# Nanobody design against homeobox protein HD-8

Target, homeobox protein HD-8 from Nosematidae: MDEKEYDTVIGLLKLKSMNKSQTPHVKSKKTLKQKRILERVFQITSYPSSITQQDISIILNIPQRSVQIWFQNARHKLKNRTNKDELLDDNNEIPPSVLFKLVNDNKI

Starting nanobody, numbered sequentially rather than by an antibody scheme: QVQLQESGGGLVQAGGSLRVSCAASGRTFSIHTMAWFRQAPGKEREFLAAMNEYGFTKYGDSVRGRFTISRDYAKNSVDLQLDGLRPEDTAVYYCAASEDLPLGTNLEYYDYWGQGTQVTVSS

A model of the two together, with the target as the first chain:
């Protein structure tokens, strides 16, 4: 699937999400796969852009606020774990094609 | 198990350029990130650059703008182009690889290491 096809899939998922009634699951536990994908994004950047966070929210089917909080907590956790600032402040915009590859990559 | 082999080191005059290369062999499909570090005598190993399999890069502050990392997927290799070399750049240059996607400077994120290649910059 090329870049244009991935952008189209994201657009369609956005339209589908807007057209159905959502009942948010308060305090939904993230699946192991969702957590691993968020961690892999964090290894690319500690500061995903708002657009990238929106794409993550759609692809993983979790609220964007939960994505935002997850990255806030991950940044705080990293600062407390090390004496060095290892936060990655580049690569903030991740193409949807890369996000889909992270989801479909079964390498652990 | 992955084996990394660096090449391309040598002697070069200050202001000159050199290209160091790293070839990966073994279970190379498990590698997500390849990186370059260097170590001068008596100093700690220093992060230079990393590139993951999606093409995202990170550069160390001391080499930003002078060094360029690239990958050749057909050869399963990663190169570091060293431009504007200074005597301070004299060091052993190490290739590293990770099965995860780190773009940071922490040595413990890298699972595999090469033997190193010597770069010597004369004044």
């Amino acid at each position: 699937m090329d870049e244009k096809e991935y952008d189209t899939v994201i657009g369609l998922l956005k339209l589908k999400s807007m057209n159905k009634s959502q009942t948010p699951h308060v305090k939904s536990k993230k699946t192991l796969k969702q957590k691993r994908i968020l961690e892999r994004v964090f290894q690319i950047t500690s500061y995903p852009s708002s657009i990238t966070q929106q794409d993550i929210s759609i692809i993983l089917n979790i609220p964007q606020r939960s994505v935002q909080i997850w990255f806030q907590n991950a940044r705080h956790k990293l600062k407390n774990r090390t004496n060095k600032d290892e936060l990655l402040d580049d690569n903030n915009e991740i193409p949807p094609s890369v996000l889909f590859k992270l989801v479909n990559d079964n390498k652990i | 198990q992955v084996q990394l082999q660096e090449s391309g080191g040598g002697l070069v005059q200050a202001g000159g350029s050199l290209r160091v290369s790293c070839a990966a062999s073994g279970r190379t499909f498990s590698i997500h990130t390849m990186a370059w570090f260097r170590q001068a005598p008596g100093k700690e190993r220093e992060f230079l650059a990393a590139m993951n399999e999606y093409g995202f890069t990170k550069y160390g502050d001391s080499v930003r703008g002078r060094f360029t990392i690239s990958r050749d997927y057909a050869k399963n290799s990663v190169d570091l182009q060293l431009d504007g070399l200074r005597p301070e750049d004299t060091a052993v240059y190490y290739c590293a690889a990770s099965e995860d996607l780190p773009l940071g400077t922490n040595l413990e994120y890298y699972d595999y290491w090469g033997q190193g290649t010597q770069v010597t910059v004369s004044s």

All structures and effects on binding described here are computed predictions, not laboratory measurements.

## Step 1

What do S30Y in the binder's CDR1 and L103I in its CDR3 do?

Prediction: Computed binding goes down, so the starting design remains the current lead. Binder S30 only grazes target K107, while binder L103 rests against target I44. The edits add a ring and move a branch point nearer the backbone, but the variant cannot be placed reliably, so the cause is unclear.

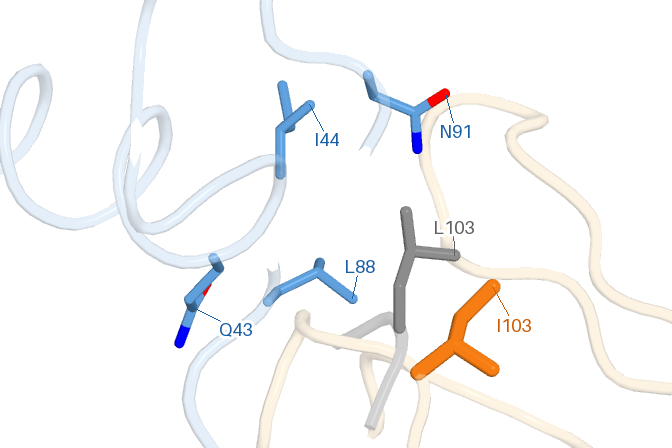
L103I beside target Q43, I44, L88 and N91, with the old side chain gray, the new one orange and target residues blue. Throughout, dashed lines are the polar contacts of just the one model drawn; the discussion ignores those that don't recur across predictions.

## Step 2

How does the binder fare with S30N and, in CDR2, F56L?

Prediction: The pair is predicted to be damaging and is dropped. The ring of binder F56 lies against target I44, N91, I94, P95 and V98, a mostly nonpolar patch. Leucine may cover less of it, but there is no dependable pose to separate that effect from the edit at binder S30.

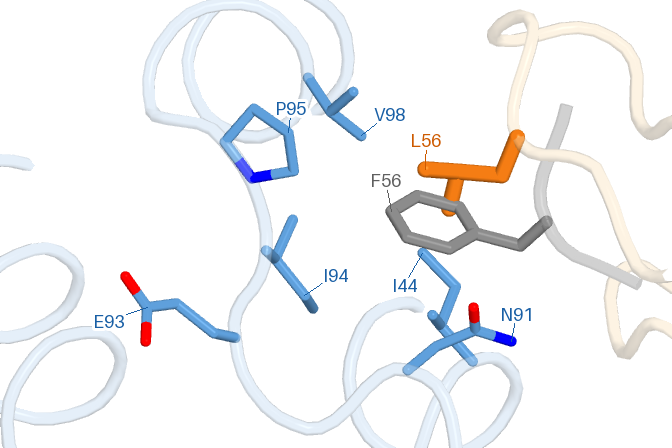
F56L among target I44, N91, I94, P95 and V98.

## Step 3

What follows from L101F and L103Q, both in CDR3?

Prediction: Computed binding goes down, and neither edit is kept. Binder L101 leans on target R40 and hydrogen-bonds through its backbone to target Q43. A rigid ring might fit poorly there, or polar glutamine might suit target I44 less well than binder L103 does. The variant's placement is too uncertain to tell.

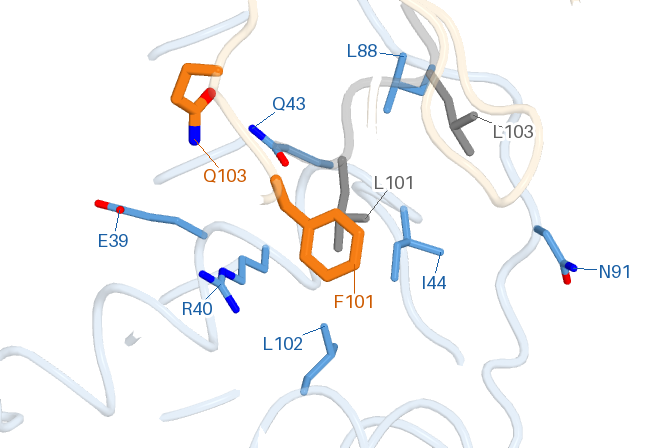
L101F and L103Q near target R40, Q43, I44 and L88.

## Step 4

What happens when H32S, D100T, L103W and N106L come together?

Prediction: The set is predicted to be damaging and is discarded. Binder H32 and D100 hardly reach the target, but binder N106 hydrogen-bonds to target E86, which a leucine side chain cannot do. Tryptophan also adds bulk near target I44. Either could matter, though no trustworthy pose emerges.

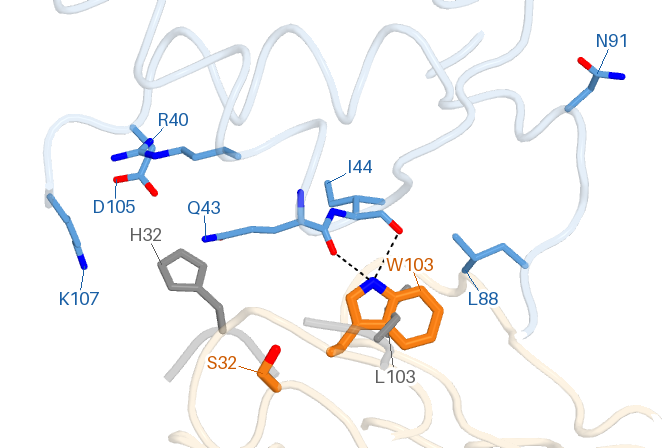
L103W and H32S with target R40, I44, L88, D105 and K107.

## Step 5

What is the effect of two smaller side chains, H32A and L103V?

Prediction: Computed binding goes down, leaving the current lead unchanged. Binder H32 only brushes target R40, D105 and K107. Valine may fall short of target I44, which binder L103 reaches, but the new contacts cannot be established.

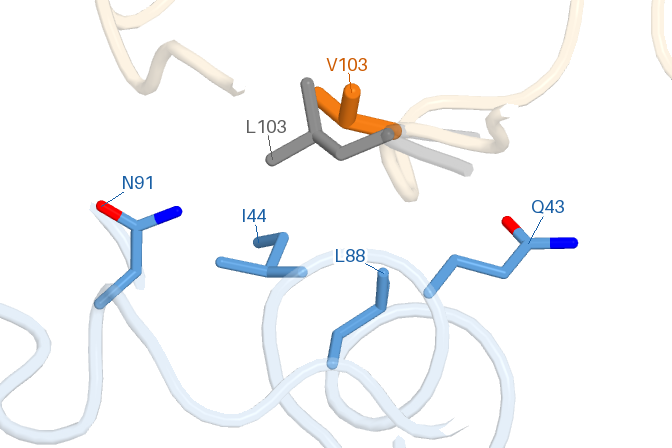
L103V, laid onto the earlier design's pose, near target Q43, I44, L88 and N91.

## Step 6

How do N52I in CDR2 and G104S in CDR3 affect the design?

Prediction: Computed binding goes up, and this variant becomes the current lead. Binder N52 scarcely meets target I44, whereas I52 packs against it, pairing two nonpolar side chains. Binder G104 skims target L88, while S104 hydrogen-bonds to target E86. Binder L101 also gains contact with target I44, although binder F29 loses its backbone hydrogen bond to target K107. Either edit could account for the gain.

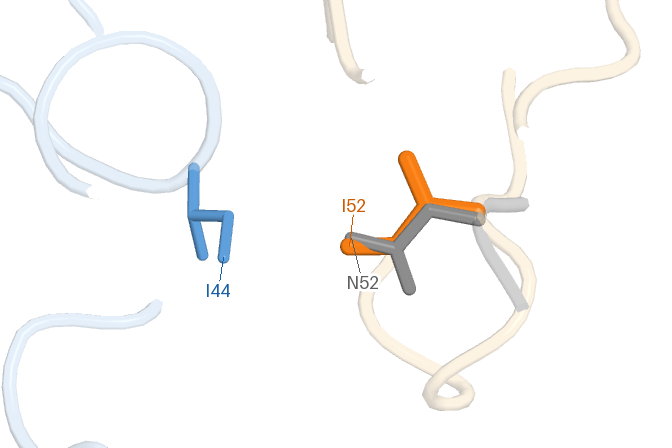
N52I next to target I44.

## Step 7

What do S30M, Y54T, F56L and P102A do to the current lead?

Prediction: They are predicted to be severely damaging and are rejected. Binder S30 and P102 make only glancing contacts. Binder Y54, however, lies on target V98, K101 and L102, and binder F56 on target I44, N91, I94 and V98. Removing both rings plausibly uncovers much of this surface, but no reliable pose confirms it.

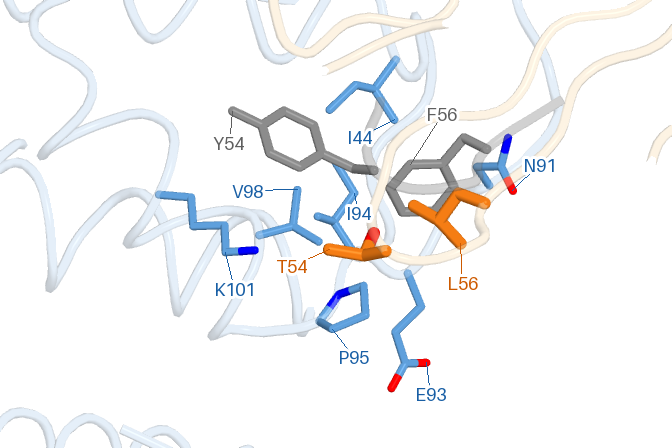
F56L and Y54T with target I44, N91, I94, V98 and K101.

## Step 8

What results from combining H32A, D100T, P102R and L103V?

Prediction: The combination is predicted to be advantageous, and all four edits enter the current lead. Where binder P102 only grazes target Q43, the longer R102 lies along target F42, Q43 and L87 and hydrogen-bonds to the F42 backbone. The pose shifts, and binder position 103 moves its backbone-to-backbone hydrogen bond from target Q43 to L88. Binder F47 now meets target L88, and binder Y54 hydrogen-bonds to target R40.

There are costs: binder T100 lacks the aspartate's salt bridge to target R40 and hydrogen bond to Q43, and binder positions 32 and 52 let go of target K107 and I44, respectively. H32A and L103V lower computed binding in step 5, so their effect seems to depend on the surrounding sequence.

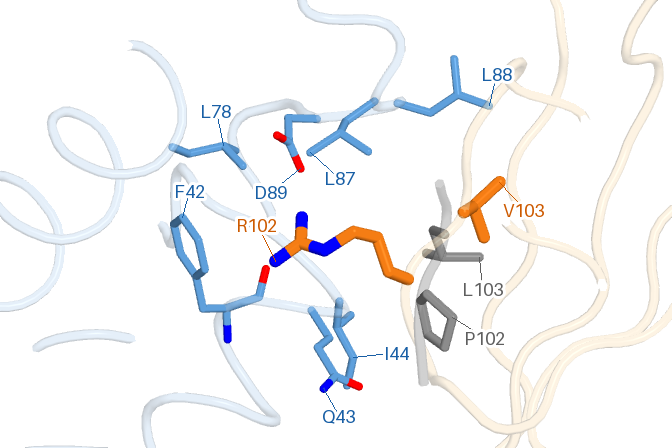
L103V and P102R beside target F42, Q43, L87 and L88.

## Step 9

What comes of pairing F56L with R102Y?

Prediction: Computed binding goes up, and both edits are carried forward. Binder Y102 stays against target Q43 and L87 but gives up the arginine's contacts with target F42. Binder L56 keeps target I44 and V98 while losing I94. The edited sites do not explain the gain, which may arise nearby: binder I52 returns to target I44, and binder K58 settles against target D90 and N91. Despite steps 2 and 7, leucine can evidently serve at binder position 56.

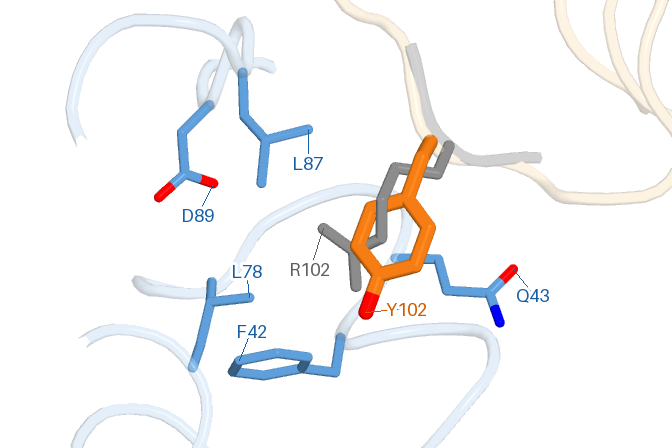
R102Y near target F42, Q43 and L87.

## Step 10

How does the current lead respond to Y59W and L101I?

Prediction: Computed binding goes down sharply, so the pair is dropped. Binder position 59 stays at the fringe, near target L88. Binder I101 still meets target R40, Q43 and I44 but lacks the leucine's backbone hydrogen bond to Q43, perhaps because branching near the backbone alters the loop. Binder F29 and E53 also lose their bonds to target K107, and binder I52 leaves target I44.

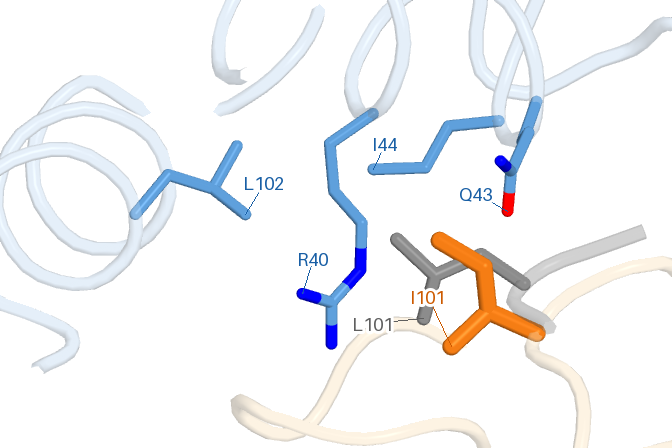
L101I with target R40, Q43, I44 and L102.

## Step 11

What if Y102P and V103L restore two starting residues?

Prediction: The reversal is predicted to be strongly damaging and is not kept. Binder P102 touches target Q43 but misses L87, and binder L103 loses the valine's packing and backbone pairing with target L88. The pose shifts, taking binder F47 off target L88 and binder L56 off target I44 and V98. These two CDR3 positions together appear to help seat the rest of the binder.

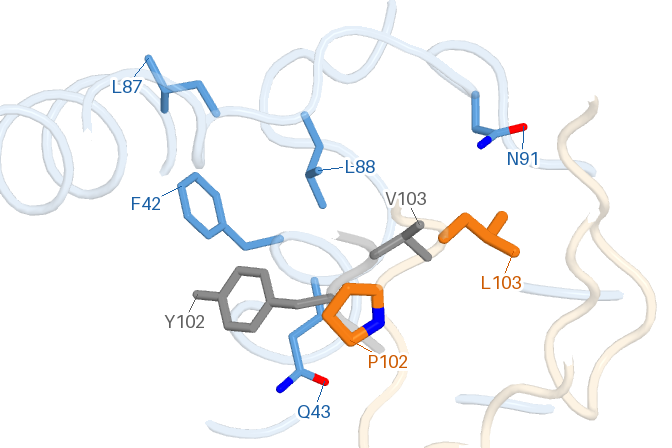
Y102P and V103L beside target Q43, L87, L88 and N91.

## Step 12

What do two charged residues, from Y102R and N106E, bring?

Prediction: Computed binding goes down steeply, and the current lead stands. Binder R102 regains its hydrogen bond to the target F42 backbone, but binder E106 replaces a hydrogen bond to target E86 with a close approach of negative charges. Binder T105 loses its backbone pairing with target E86, and binder K58 its salt bridge to target D90. Since arginine is accommodated in step 8, repulsion is the likelier cause, though it is not isolated.

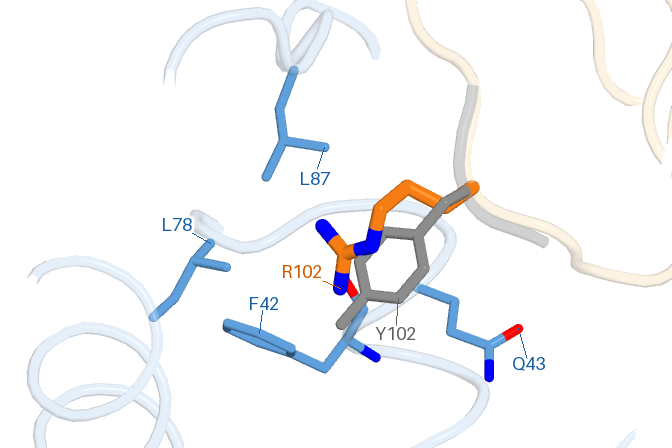
Y102R near target F42, Q43, L78 and L87.

## Step 13

How do Y54H and T57S in CDR2 fare?

Prediction: They are predicted to be highly damaging and are set aside. Binder Y54 hydrogen-bonds to target R40 and D105 and covers target V98, K101 and L102, whereas binder T57 merely brushes target N91. The shorter, more polar histidine probably cannot do both of the tyrosine's jobs, although the variant has no convincing pose.

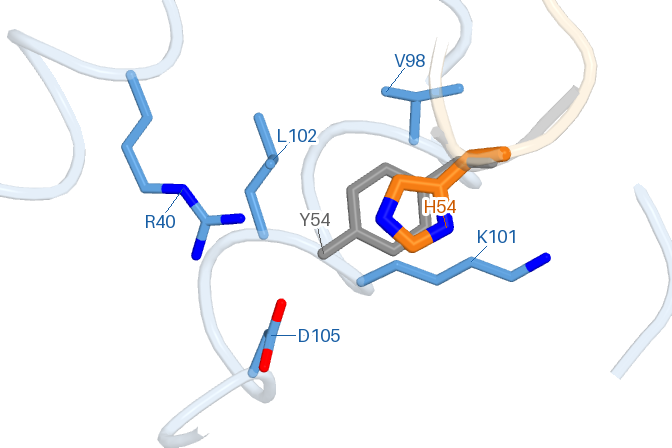
Y54H among target R40, V98, K101, L102 and D105.

## Step 14

What is the outcome of F29W, K58L, Y102S and S104N?

Prediction: Computed binding goes far down, and none is retained. Binder K58 forms a salt bridge with target D90 and hydrogen-bonds to the backbones of target I44 and L88, roles that leucine's side chain cannot fill. Serine removes the ring lying on target Q43 and L87, and the other edits alter residues bonded to target K107 and E86. With the placement unresolved, no single edit can be blamed.

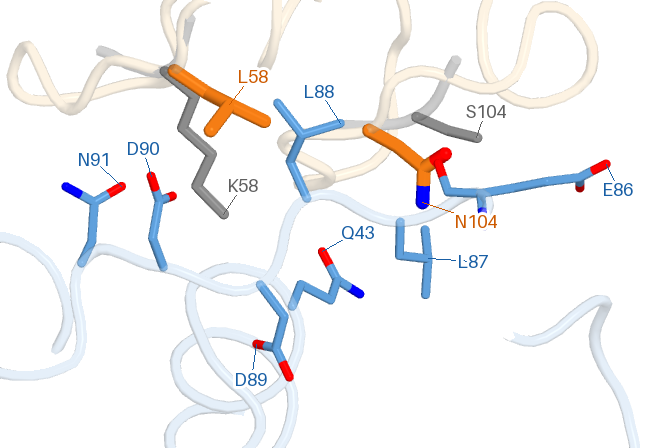
K58L and S104N, laid onto the earlier design's pose, near target E86, L88, D90 and N91.

## Step 15

What happens with F29Y, L101I, Y102W and S104G?

Prediction: The group is predicted to be very damaging and is discarded. In the current lead, binder F29 holds target K107, binder Y102 covers target Q43 and L87, and binder S104 bonds to the target E86 backbone. Tryptophan adds bulk, glycine may loosen the loop, and L101I may again cost the bond to target Q43. No dependable structure distinguishes these possibilities.

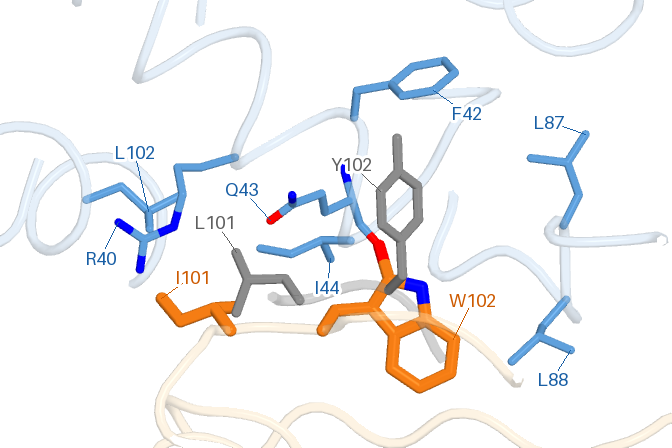
L101I and Y102W with target R40, Q43, I44 and L87.

## Step 16

What do E53K, K58R, L101I and Y109Q do together?

Prediction: Computed binding goes down markedly, so the current lead is unchanged. Binder K53 turns a like-charge contact with target D105 into a salt bridge but forfeits the glutamate's bridges to target R40 and K107. In the shifted pose, binder R58 hardly reaches target L88 and D90, despite keeping its charge. Binder I101 lacks the backbone bond to target Q43, and binder Q109 loses the tyrosine's contact with target L87. Together, these losses probably outweigh the new bridge.

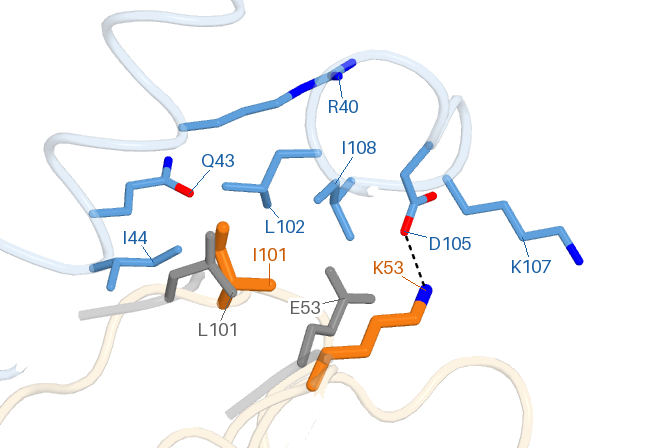
L101I and E53K near target R40, Q43, I44, D105 and K107.

## The final design

The best design comes from step 9 and carries H32A, N52I, F56L, D100T, P102Y, L103V and G104S. Its computed binding is far above that of the starting nanobody, and its interface is predicted with moderate confidence.

Final sequence: QVQLQESGGGLVQAGGSLRVSCAASGRTFSIATMAWFRQAPGKEREFLAAMIEYGLTKYGDSVRGRFTISRDYAKNSVDLQLDGLRPEDTAVYYCAASETLYVSTNLEYYDYWGQGTQVTVSS

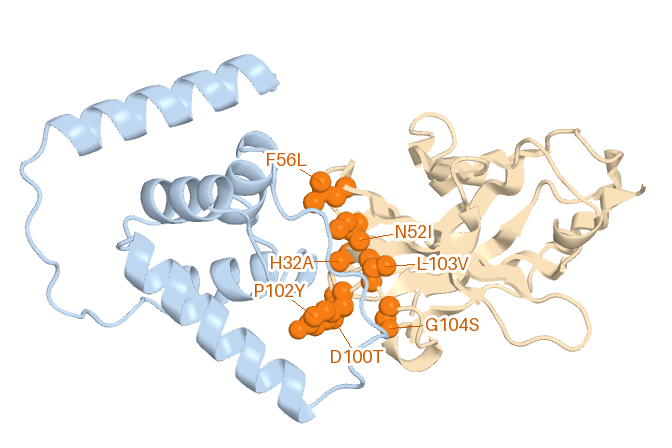
The whole final complex, with the target pale blue, the binder pale orange and side chains that differ from the start as orange spheres.

## What this target wants

In the binder's CDR2, the predictions favor nonpolar I52 and L56 against target I44, and a tyrosine at 54 that both covers the helix around target V98 and forms hydrogen bonds. They also favor matched charges: binder E53 with target R40 and K107, and binder K58 with target D90.

In CDR3, they favor leucine at 101 against target R40, Q43 and I44, tyrosine at 102 reaching target L87, and valine at 103 pairing with the target L88 backbone. Neutral polar residues at binder positions 104 to 106 supply hydrogen bonds to target E86.

The predictions disfavor variants with a negative charge at binder position 106, isoleucine at 101, smaller residues at 54 or replacements for K58. Every step combines edits, so these preferences are inferences, and an edit that accompanies a loss in one setting can accompany a gain in another.